The target was an SsgA family sporulation and cell division regulator from Streptomyces.

Target sequence: MSWDVILLRLPDDVTSVQEIPANYTPDPLGRRHDVLAAVTQAVPDVDLSDPAWGELSGPTWSIELNIGSEDPVDSVMLHIRGSGDDVLTPVLRLAEALRCKALDCAEGDLITPGQTSGWHAFQQFRDRVVGPSQ

Starting minibinder sequence: SLLEFLRRYVRRSRAGGLFAVVARRLLARAARRAERAARGEPDDPRRVLSIRGQMRALRRLAIRARQ

In silico complex, binder last:
Amino acid sequence: MSWDVILLRLPDDVTSVQEIPANYTPDPLGRRHDVLAAVTQAVPDVDLSDPAWGELSGPTWSIELNIGSEDPVDSVMLHIRGSGDDVLTPVLRLAEALRCKALDCAEGDLITPGQTSGWHAFQQFRDRVVGPSQ
Amino acid sequence: SLLEFLRRYVRRSRAGGLFAVVARRLLARAARRAERAARGEPDDPRRVLSIRGQMRALRRLAIRARQ
């Protein structure tokens, strides 16, 4: 079970998914080689041996980076497992490096340093379904 | 099957928008997991539950996109 976060270009003044027009099409994050370079610069420990499926591991968490093979890249989805707020550091670094926003796909909320309740809600739900992380 | 559902769903939603972008990423992940399973790679039980969660998330975004 993973917490899914999508990185995509949204207008700077958007604070919730309800503010996004129904047919809004995000601008691309950039050319694929630029996106891969920005990812590596933001999180140098990332494994991009398969550039479509990056892997990043922390002490209590992991991130699978769903980048794809398209050029340009319109989004990156993060499939996050584990526990602990340390994972929010690379998430926010990636959003900054790609000049985009991070959207919680479960709750539909934008993720900021002050808005991380979706991550805690996911951990509680997973613990009820599969039991506490070990 | 789940892959057939996701493929039809993405085809219907390819008109663009936030919904289509999210759906394409979820379809790509489901396809990757199916490909790995076909090669006999072990599957994590927690990843099986993640696929069901992805379907739920896609449905919630589809509802919001219709407003």

Every structure and binding outcome described here was computed, and none was measured.

The first step changed binder arginine 60 to lysine, which the model said left the interface about as strong as before. The arginine had hydrogen-bonded to the backbone of target Ala106, whereas the lysine formed a salt bridge with target Glu107, perhaps an even exchange. The starting design remained the reference, the best design so far.

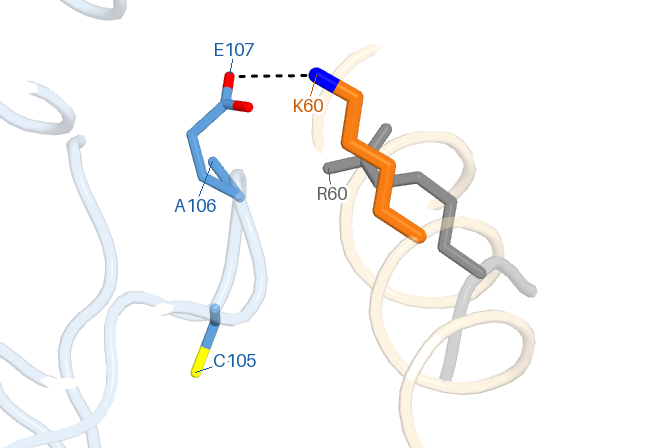
Arginine 60 to lysine, with the old side chain in gray, the new one in orange, and target Cys105, Ala106 and Glu107 in blue. These views use one predicted model apiece and draw its polar contacts as dashes; some don't hold up in repeat predictions, and the text doesn't count them.

A variant combining alanine 28 to histidine with arginine 46 to tryptophan showed no clear change in predicted affinity. His28 kept the packing against target Trp53 and added a hydrogen bond to target Asn66. Trp46 gave up a backbone bond to target Met1 and rested against target Val130. Neither edit was kept.

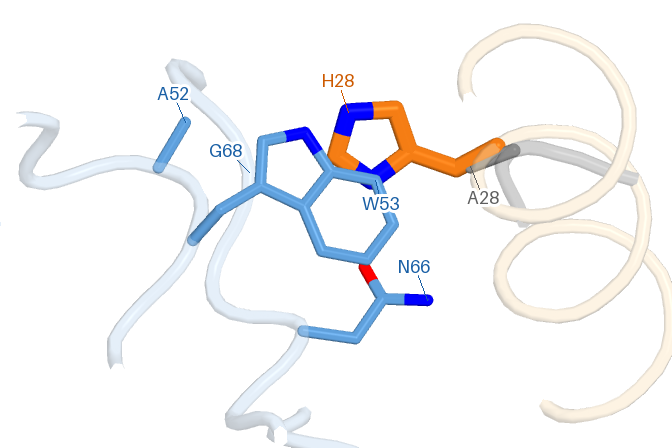
Alanine 28 to histidine, beside target Ala52, Trp53, Asn66 and Gly68.

Changing arginine 29 to serine and arginine 64 to leucine appeared inconsequential for predicted binding. Position 29 lost its bonds to target Ser2 and Glu64, and position 64 let go of target Val17, Glu107 and Gly108. Relief of repulsion between binder Arg29 and target Arg81 may have offset these losses. The reference stood.

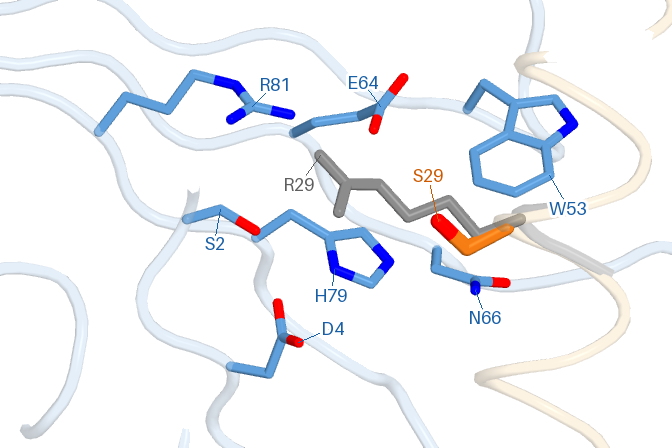
Arginine 29 to serine, among target Ser2, Trp53, Glu64, His79 and Arg81.

Modelled with the target, the variant carrying alanine 28 to arginine and serine 50 to alanine seemed a far weaker binder and was discarded. Ala28 had lain against target Trp53, and Ser50 had hydrogen-bonded to target Ser2. The variant could not be placed reliably, so crowding by the long arginine was only a possible explanation.

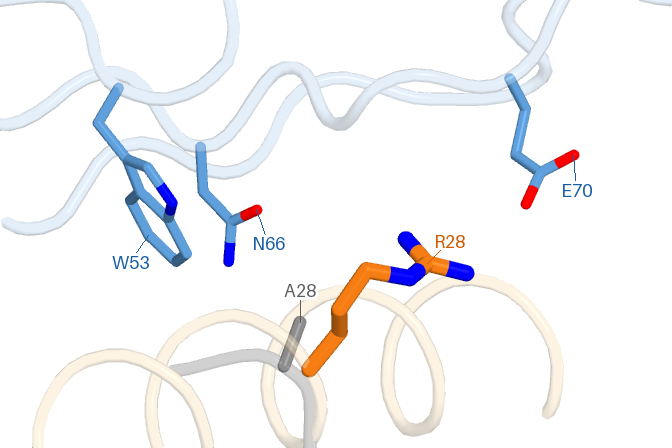
Alanine 28 to arginine, with the variant laid onto the earlier design's pose near target Trp53, Asn66 and Glu70.

Computed against the reference, arginine 46 to glycine with alanine 57 to phenylalanine was strongly positive for binding. In the binder's third helix, Ala57 had reached only target Cys105, whereas the phenyl ring also covered target Leu103, plausibly burying more nonpolar surface. Gly46 made little contact, and the backbone bond to target Met1 passed to binder Pro45. The contributions of the edits could not be separated, and both entered the new reference.

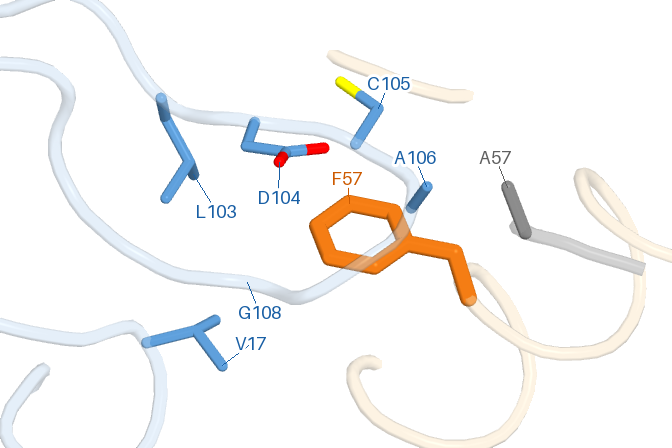
Alanine 57 to phenylalanine, beside target Val17, Leu103 and Cys105.

According to the model, arginine 25 to glutamine with arginine 64 to alanine greatly weakened the interface. Gln25, in the second helix, kept contact with target Asn66, Ser75 and Met77 but lost the bond to the backbone of target Ile67. Arg64 had by now been bonding to the target backbone at Val17, Gln18 and Ile20, which a methyl side chain cannot do. Either loss may have mattered, and both edits were dropped.

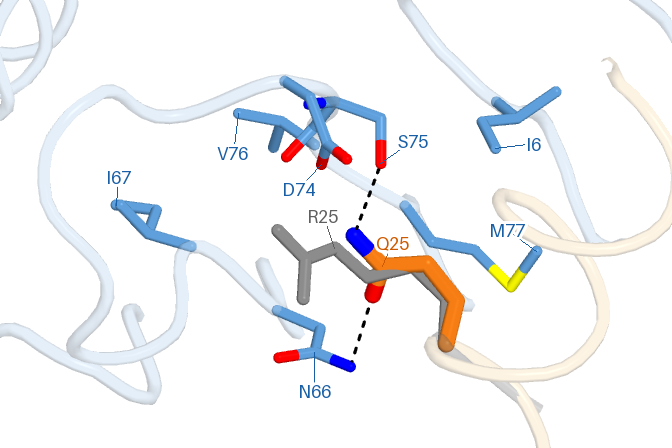
Arginine 25 to glutamine, among target Asn66, Ile67, Ser75 and Met77.

The next step, valine 21 to serine, brought a loss in predicted affinity and was not retained. The valine had packed against target Pro26 and Asp74. The serine hydrogen-bonded to that aspartate instead, while binder Arg25 lost bonds to the target backbone. A new polar contact apparently did not repay the lost packing.

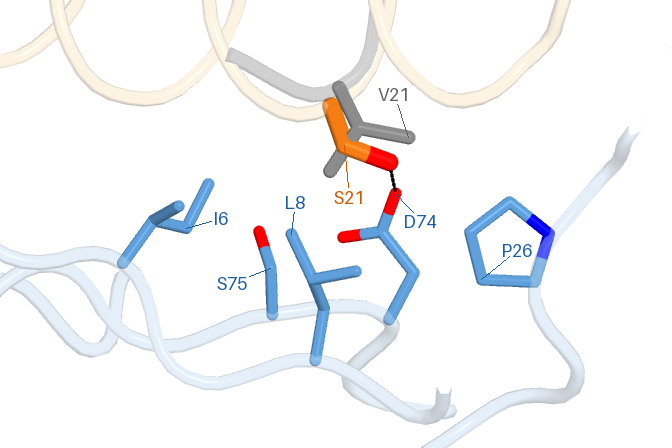
Valine 21 to serine, near target Pro26, Asp74 and Ser75.

Together, glycine 46 to arginine and arginine 64 to alanine appeared highly detrimental to modelled binding and were rejected. Neither new residue held a stable contact. The bonds from Arg64 to the target backbone disappeared, as did those from binder Asp44 and Pro45 to target Met1. Both variants containing Ala64 had thus fared badly, although neither isolated it, and leucine had been tolerated there before Arg64 took up these bonds.

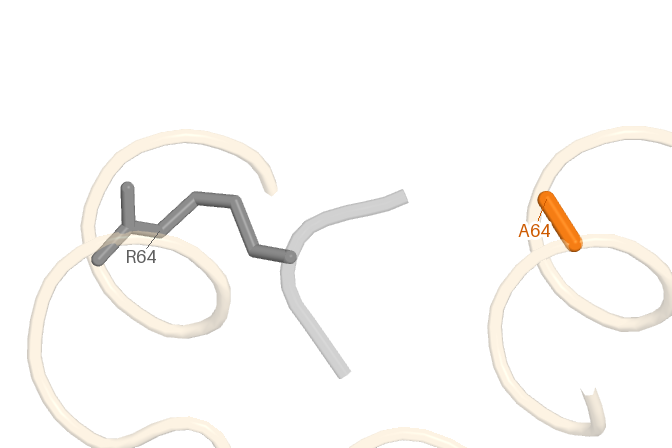
Arginine 64 to alanine, with the old binder laid onto the new pose and no target residue close enough to be drawn.

The aspartate 44 to isoleucine variant, modelled in complex, seemed a far weaker binder and was set aside. From a binder loop, Asp44 had hydrogen-bonded to the backbone of target Met1 and formed a salt bridge with target Arg81. Isoleucine could do neither and found no other lasting contact, suggesting that this part of the target preferred an acidic partner.

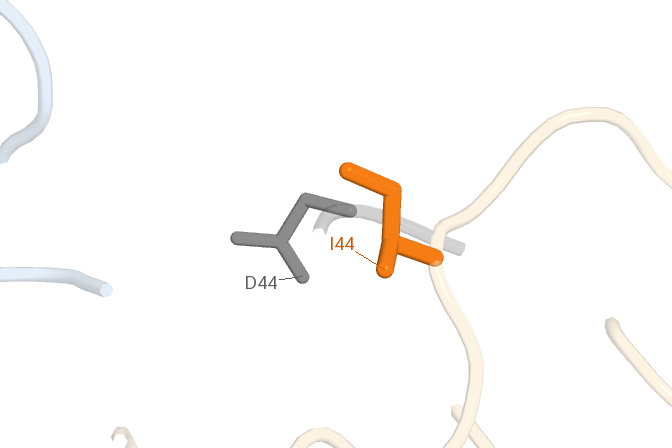
Aspartate 44 to isoleucine, with the old binder laid onto the new pose and no target residue near enough to be shown.

For arginine 60 to leucine, the computed outcome was flat, and the reference was unchanged. The leucine lost a hydrogen bond to the backbone of target Glu107 and only grazed target Val17 and Gln18. Like the earlier lysine, it implied that little depended on arginine here.

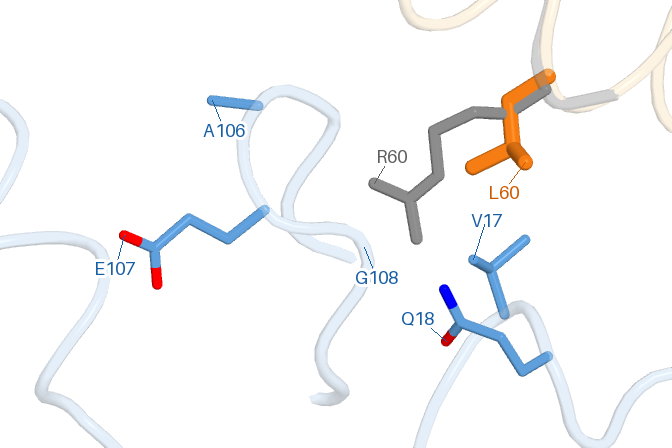
Arginine 60 to leucine, near target Val17, Gln18 and Glu107.

The model indicated that leucine 26 to valine with arginine 33 to tyrosine strengthened the interface. The shorter Val26 largely withdrew from target Met77, while Tyr33 removed a positive charge from beside target Arg81 and scarcely touched that residue. Elsewhere, binder Gln54 settled against target Asp4. Reduced repulsion was a plausible cause, although neither edit was tested alone. Both were carried into the new reference.

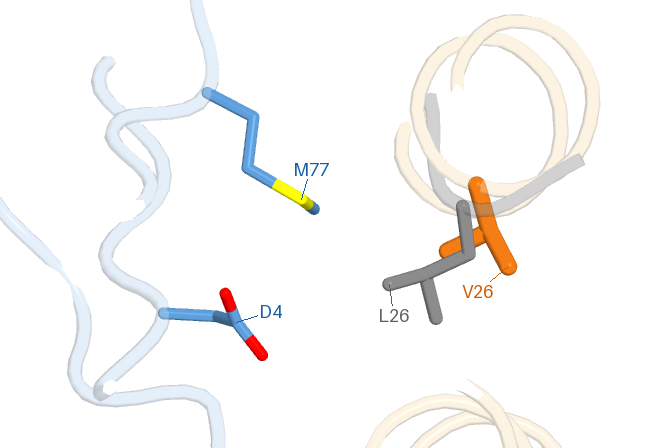
Leucine 26 to valine, beside target Asp4 and Met77.

Pairing arginine 32 to glutamate with arginine 56 to glutamine gave no appreciable change in predicted affinity. Glu32 still lay against target Trp53, but it lost the salt bridge to target Glu64 and approached the like charge of target Asp50. Binder Arg36 took over the bridge, possibly compensating. Position 56 had no persistent contact in either form, and neither edit was adopted.

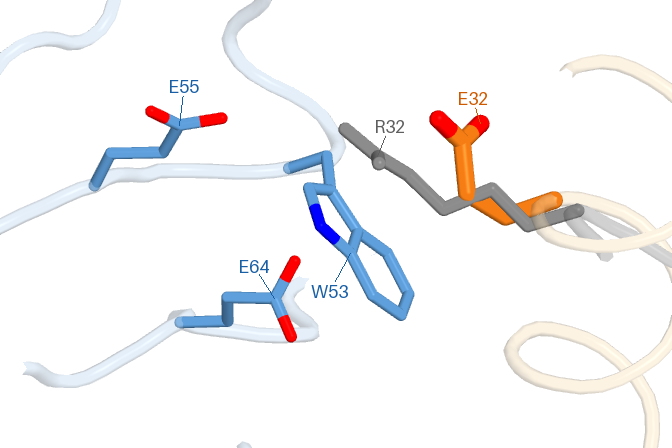
Arginine 32 to glutamate, beside target Trp53, Glu55 and Glu64.

On its own, arginine 32 to tyrosine appeared to matter little for modelled binding and was not kept. The ring preserved the packing on target Trp53 without the salt bridge to target Glu64, suggesting that this bridge was dispensable.

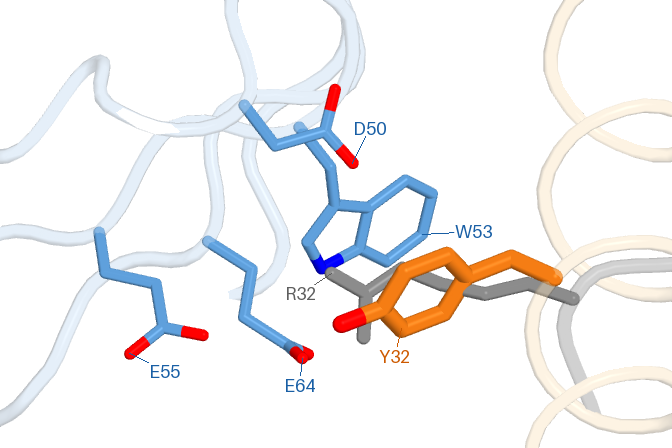
Arginine 32 to tyrosine, near target Asp50, Trp53, Glu55 and Glu64.

With alanine 28 to histidine and serine 50 to leucine, the modelled binder seemed weaker, and the reference stood. His28 gained hydrogen bonds to target Trp53 and Asn66, while Leu50 traded a bond to the backbone of target Ser2 for packing on target Met1 and Ser2. Because His28 had been tolerated earlier, suspicion fell on the bulky leucine, though the surrounding sequence had since changed.

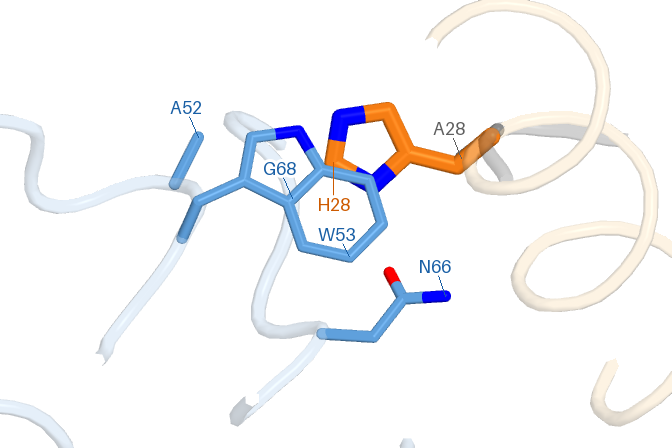
Alanine 28 to histidine, among target Ala52, Trp53, Asn66 and Gly68.

Compared with the reference, arginine 32 to glutamate plus leucine 49 to phenylalanine was computed to be neutral for binding. Phe49 packed against target Met1, Val129 and Val130, where the leucine had only brushed the valines. Glu32 faced the like charge of target Glu64, which again paired with binder Arg36. The added packing brought no evident benefit, and both edits were left behind.

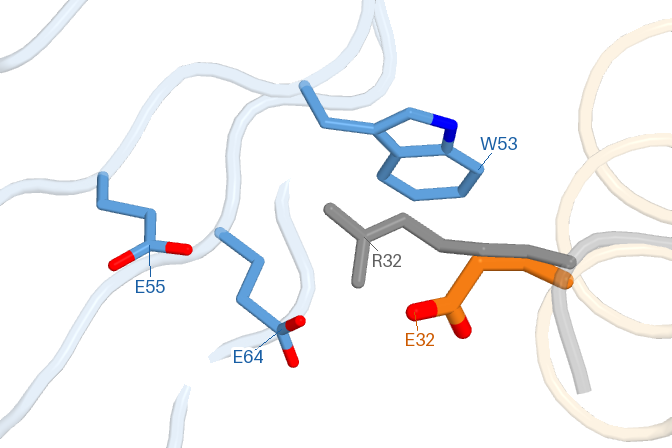
Arginine 32 to glutamate, with target Trp53, Glu55 and Glu64.

Arginine 47 to glutamate, the model said, strengthened the interface. The arginine had held no stable contact in the reference, whereas the glutamate formed a salt bridge with target Arg81, replacing binder Asp44 as its partner. This single edit suggested that the third helix offered a better position for an acid facing that charge. The variant became the reference.

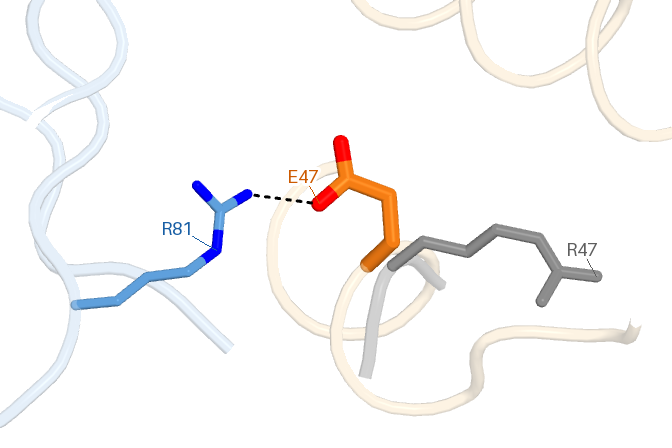
Arginine 47 to glutamate, beside target Arg81.

The variant with serine 50 to alanine and glutamine 54 to glutamate showed essentially unchanged predicted affinity and was not taken forward. Ala50 lost the bond to the backbone of target Ser2. Glu54 gained a hydrogen bond to target His79 but placed a negative charge against target Asp4, effects that may have cancelled. The tolerance of Ala50 also pointed to Arg28 as the likelier cause of the large loss in the fourth step.

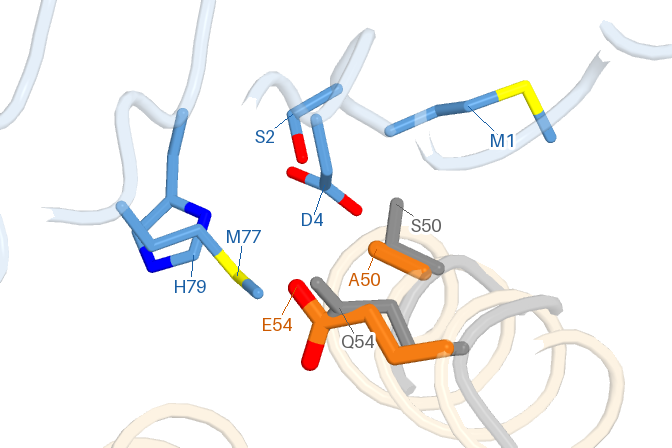
Glutamine 54 to glutamate and serine 50 to alanine, near target Ser2, Asp4 and His79.

Arginine 32 to histidine with glutamine 54 to tyrosine appeared severely detrimental to predicted binding. His32 stayed on target Trp53 without the bridge to target Glu64, and Tyr54 hydrogen-bonded to target Asp4 and His79 and touched target Met77. However, binder Glu47 lost its salt bridge to target Arg81. Since other replacements at position 32 had been tolerated, the large ring at 54 may have disturbed this region. Neither edit was retained.

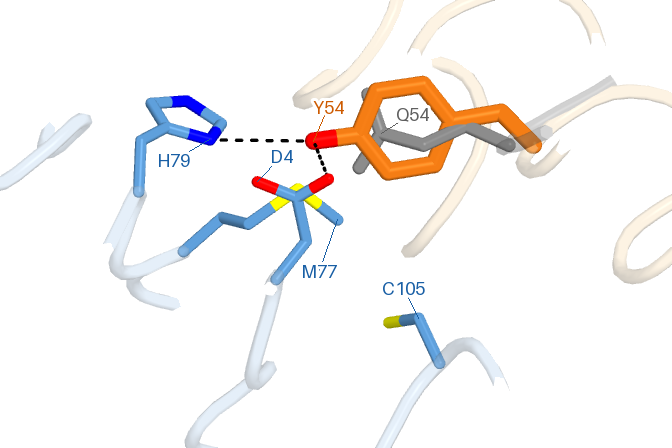
Glutamine 54 to tyrosine, among target Asp4, Met77, His79 and Cys105.

Modelled in complex, the arginine 29 to asparagine variant seemed no different as a binder and did not replace the reference. Asn29 still packed on target His79 but lost the hydrogen bonds to target Ser2 and His79 and the salt bridge to target Asp4. As with serine here, removing a positive charge near target Arg81 may have balanced the losses.

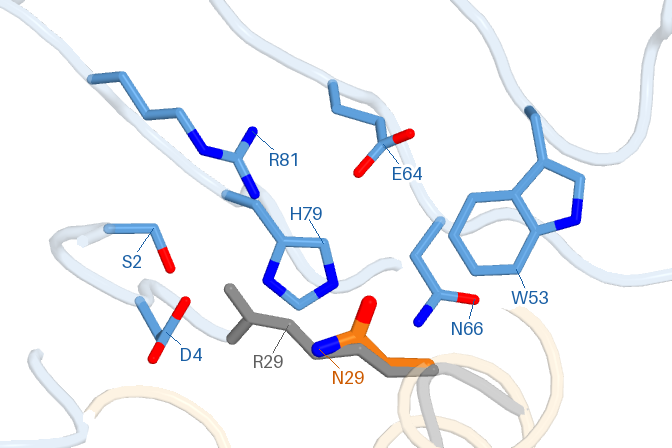
Arginine 29 to asparagine, among target Ser2, Asp4, His79 and Arg81.

The best design overall combined leucine 26 to valine, arginine 33 to tyrosine, arginine 46 to glycine, arginine 47 to glutamate and alanine 57 to phenylalanine. It was predicted to bind far better than the start, and its interface was modelled with confidence.

Final sequence: SLLEFLRRYVRRSRAGGLFAVVARRVLARAARYAERAARGEPDDPGEVLSIRGQMRFLRRLAIRARQ

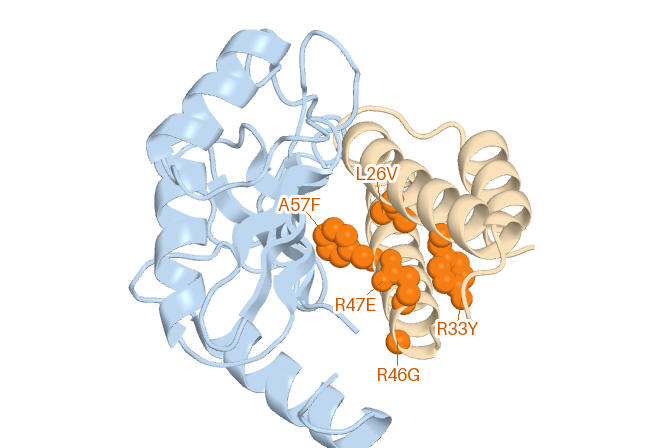
The whole final complex, with the target in pale blue, the binder in pale orange, and side chains that differ from the start as orange spheres.

Taken together, the predictions favored a binder that complemented target Arg81, with an acid at position 47 and possibly a neutral residue at 33. They also favored nonpolar packing, with Val21 against target Pro26 and Phe57, introduced alongside Gly46, over target Leu103 and Cys105. Long hydrogen-bond donors seemed worth preserving at binder position 25, facing target Asn66, and at 64, facing the target backbone around Gln18, although neither was edited alone. Binder Leu18 and Val22 covered target Leu8, Ile20 and Ile6 but were never varied. Positions 29, 32 and 60 accepted quite different side chains despite their polar contacts.

The predictions disfavored serine at binder position 21 and a hydrophobic replacement for Asp44 while it was the partner of target Arg81. Less certainly, they argued against arginine at 28, alanine at 64 and bulky residues at 50 or 54, where additional contacts accompanied weaker predicted binding.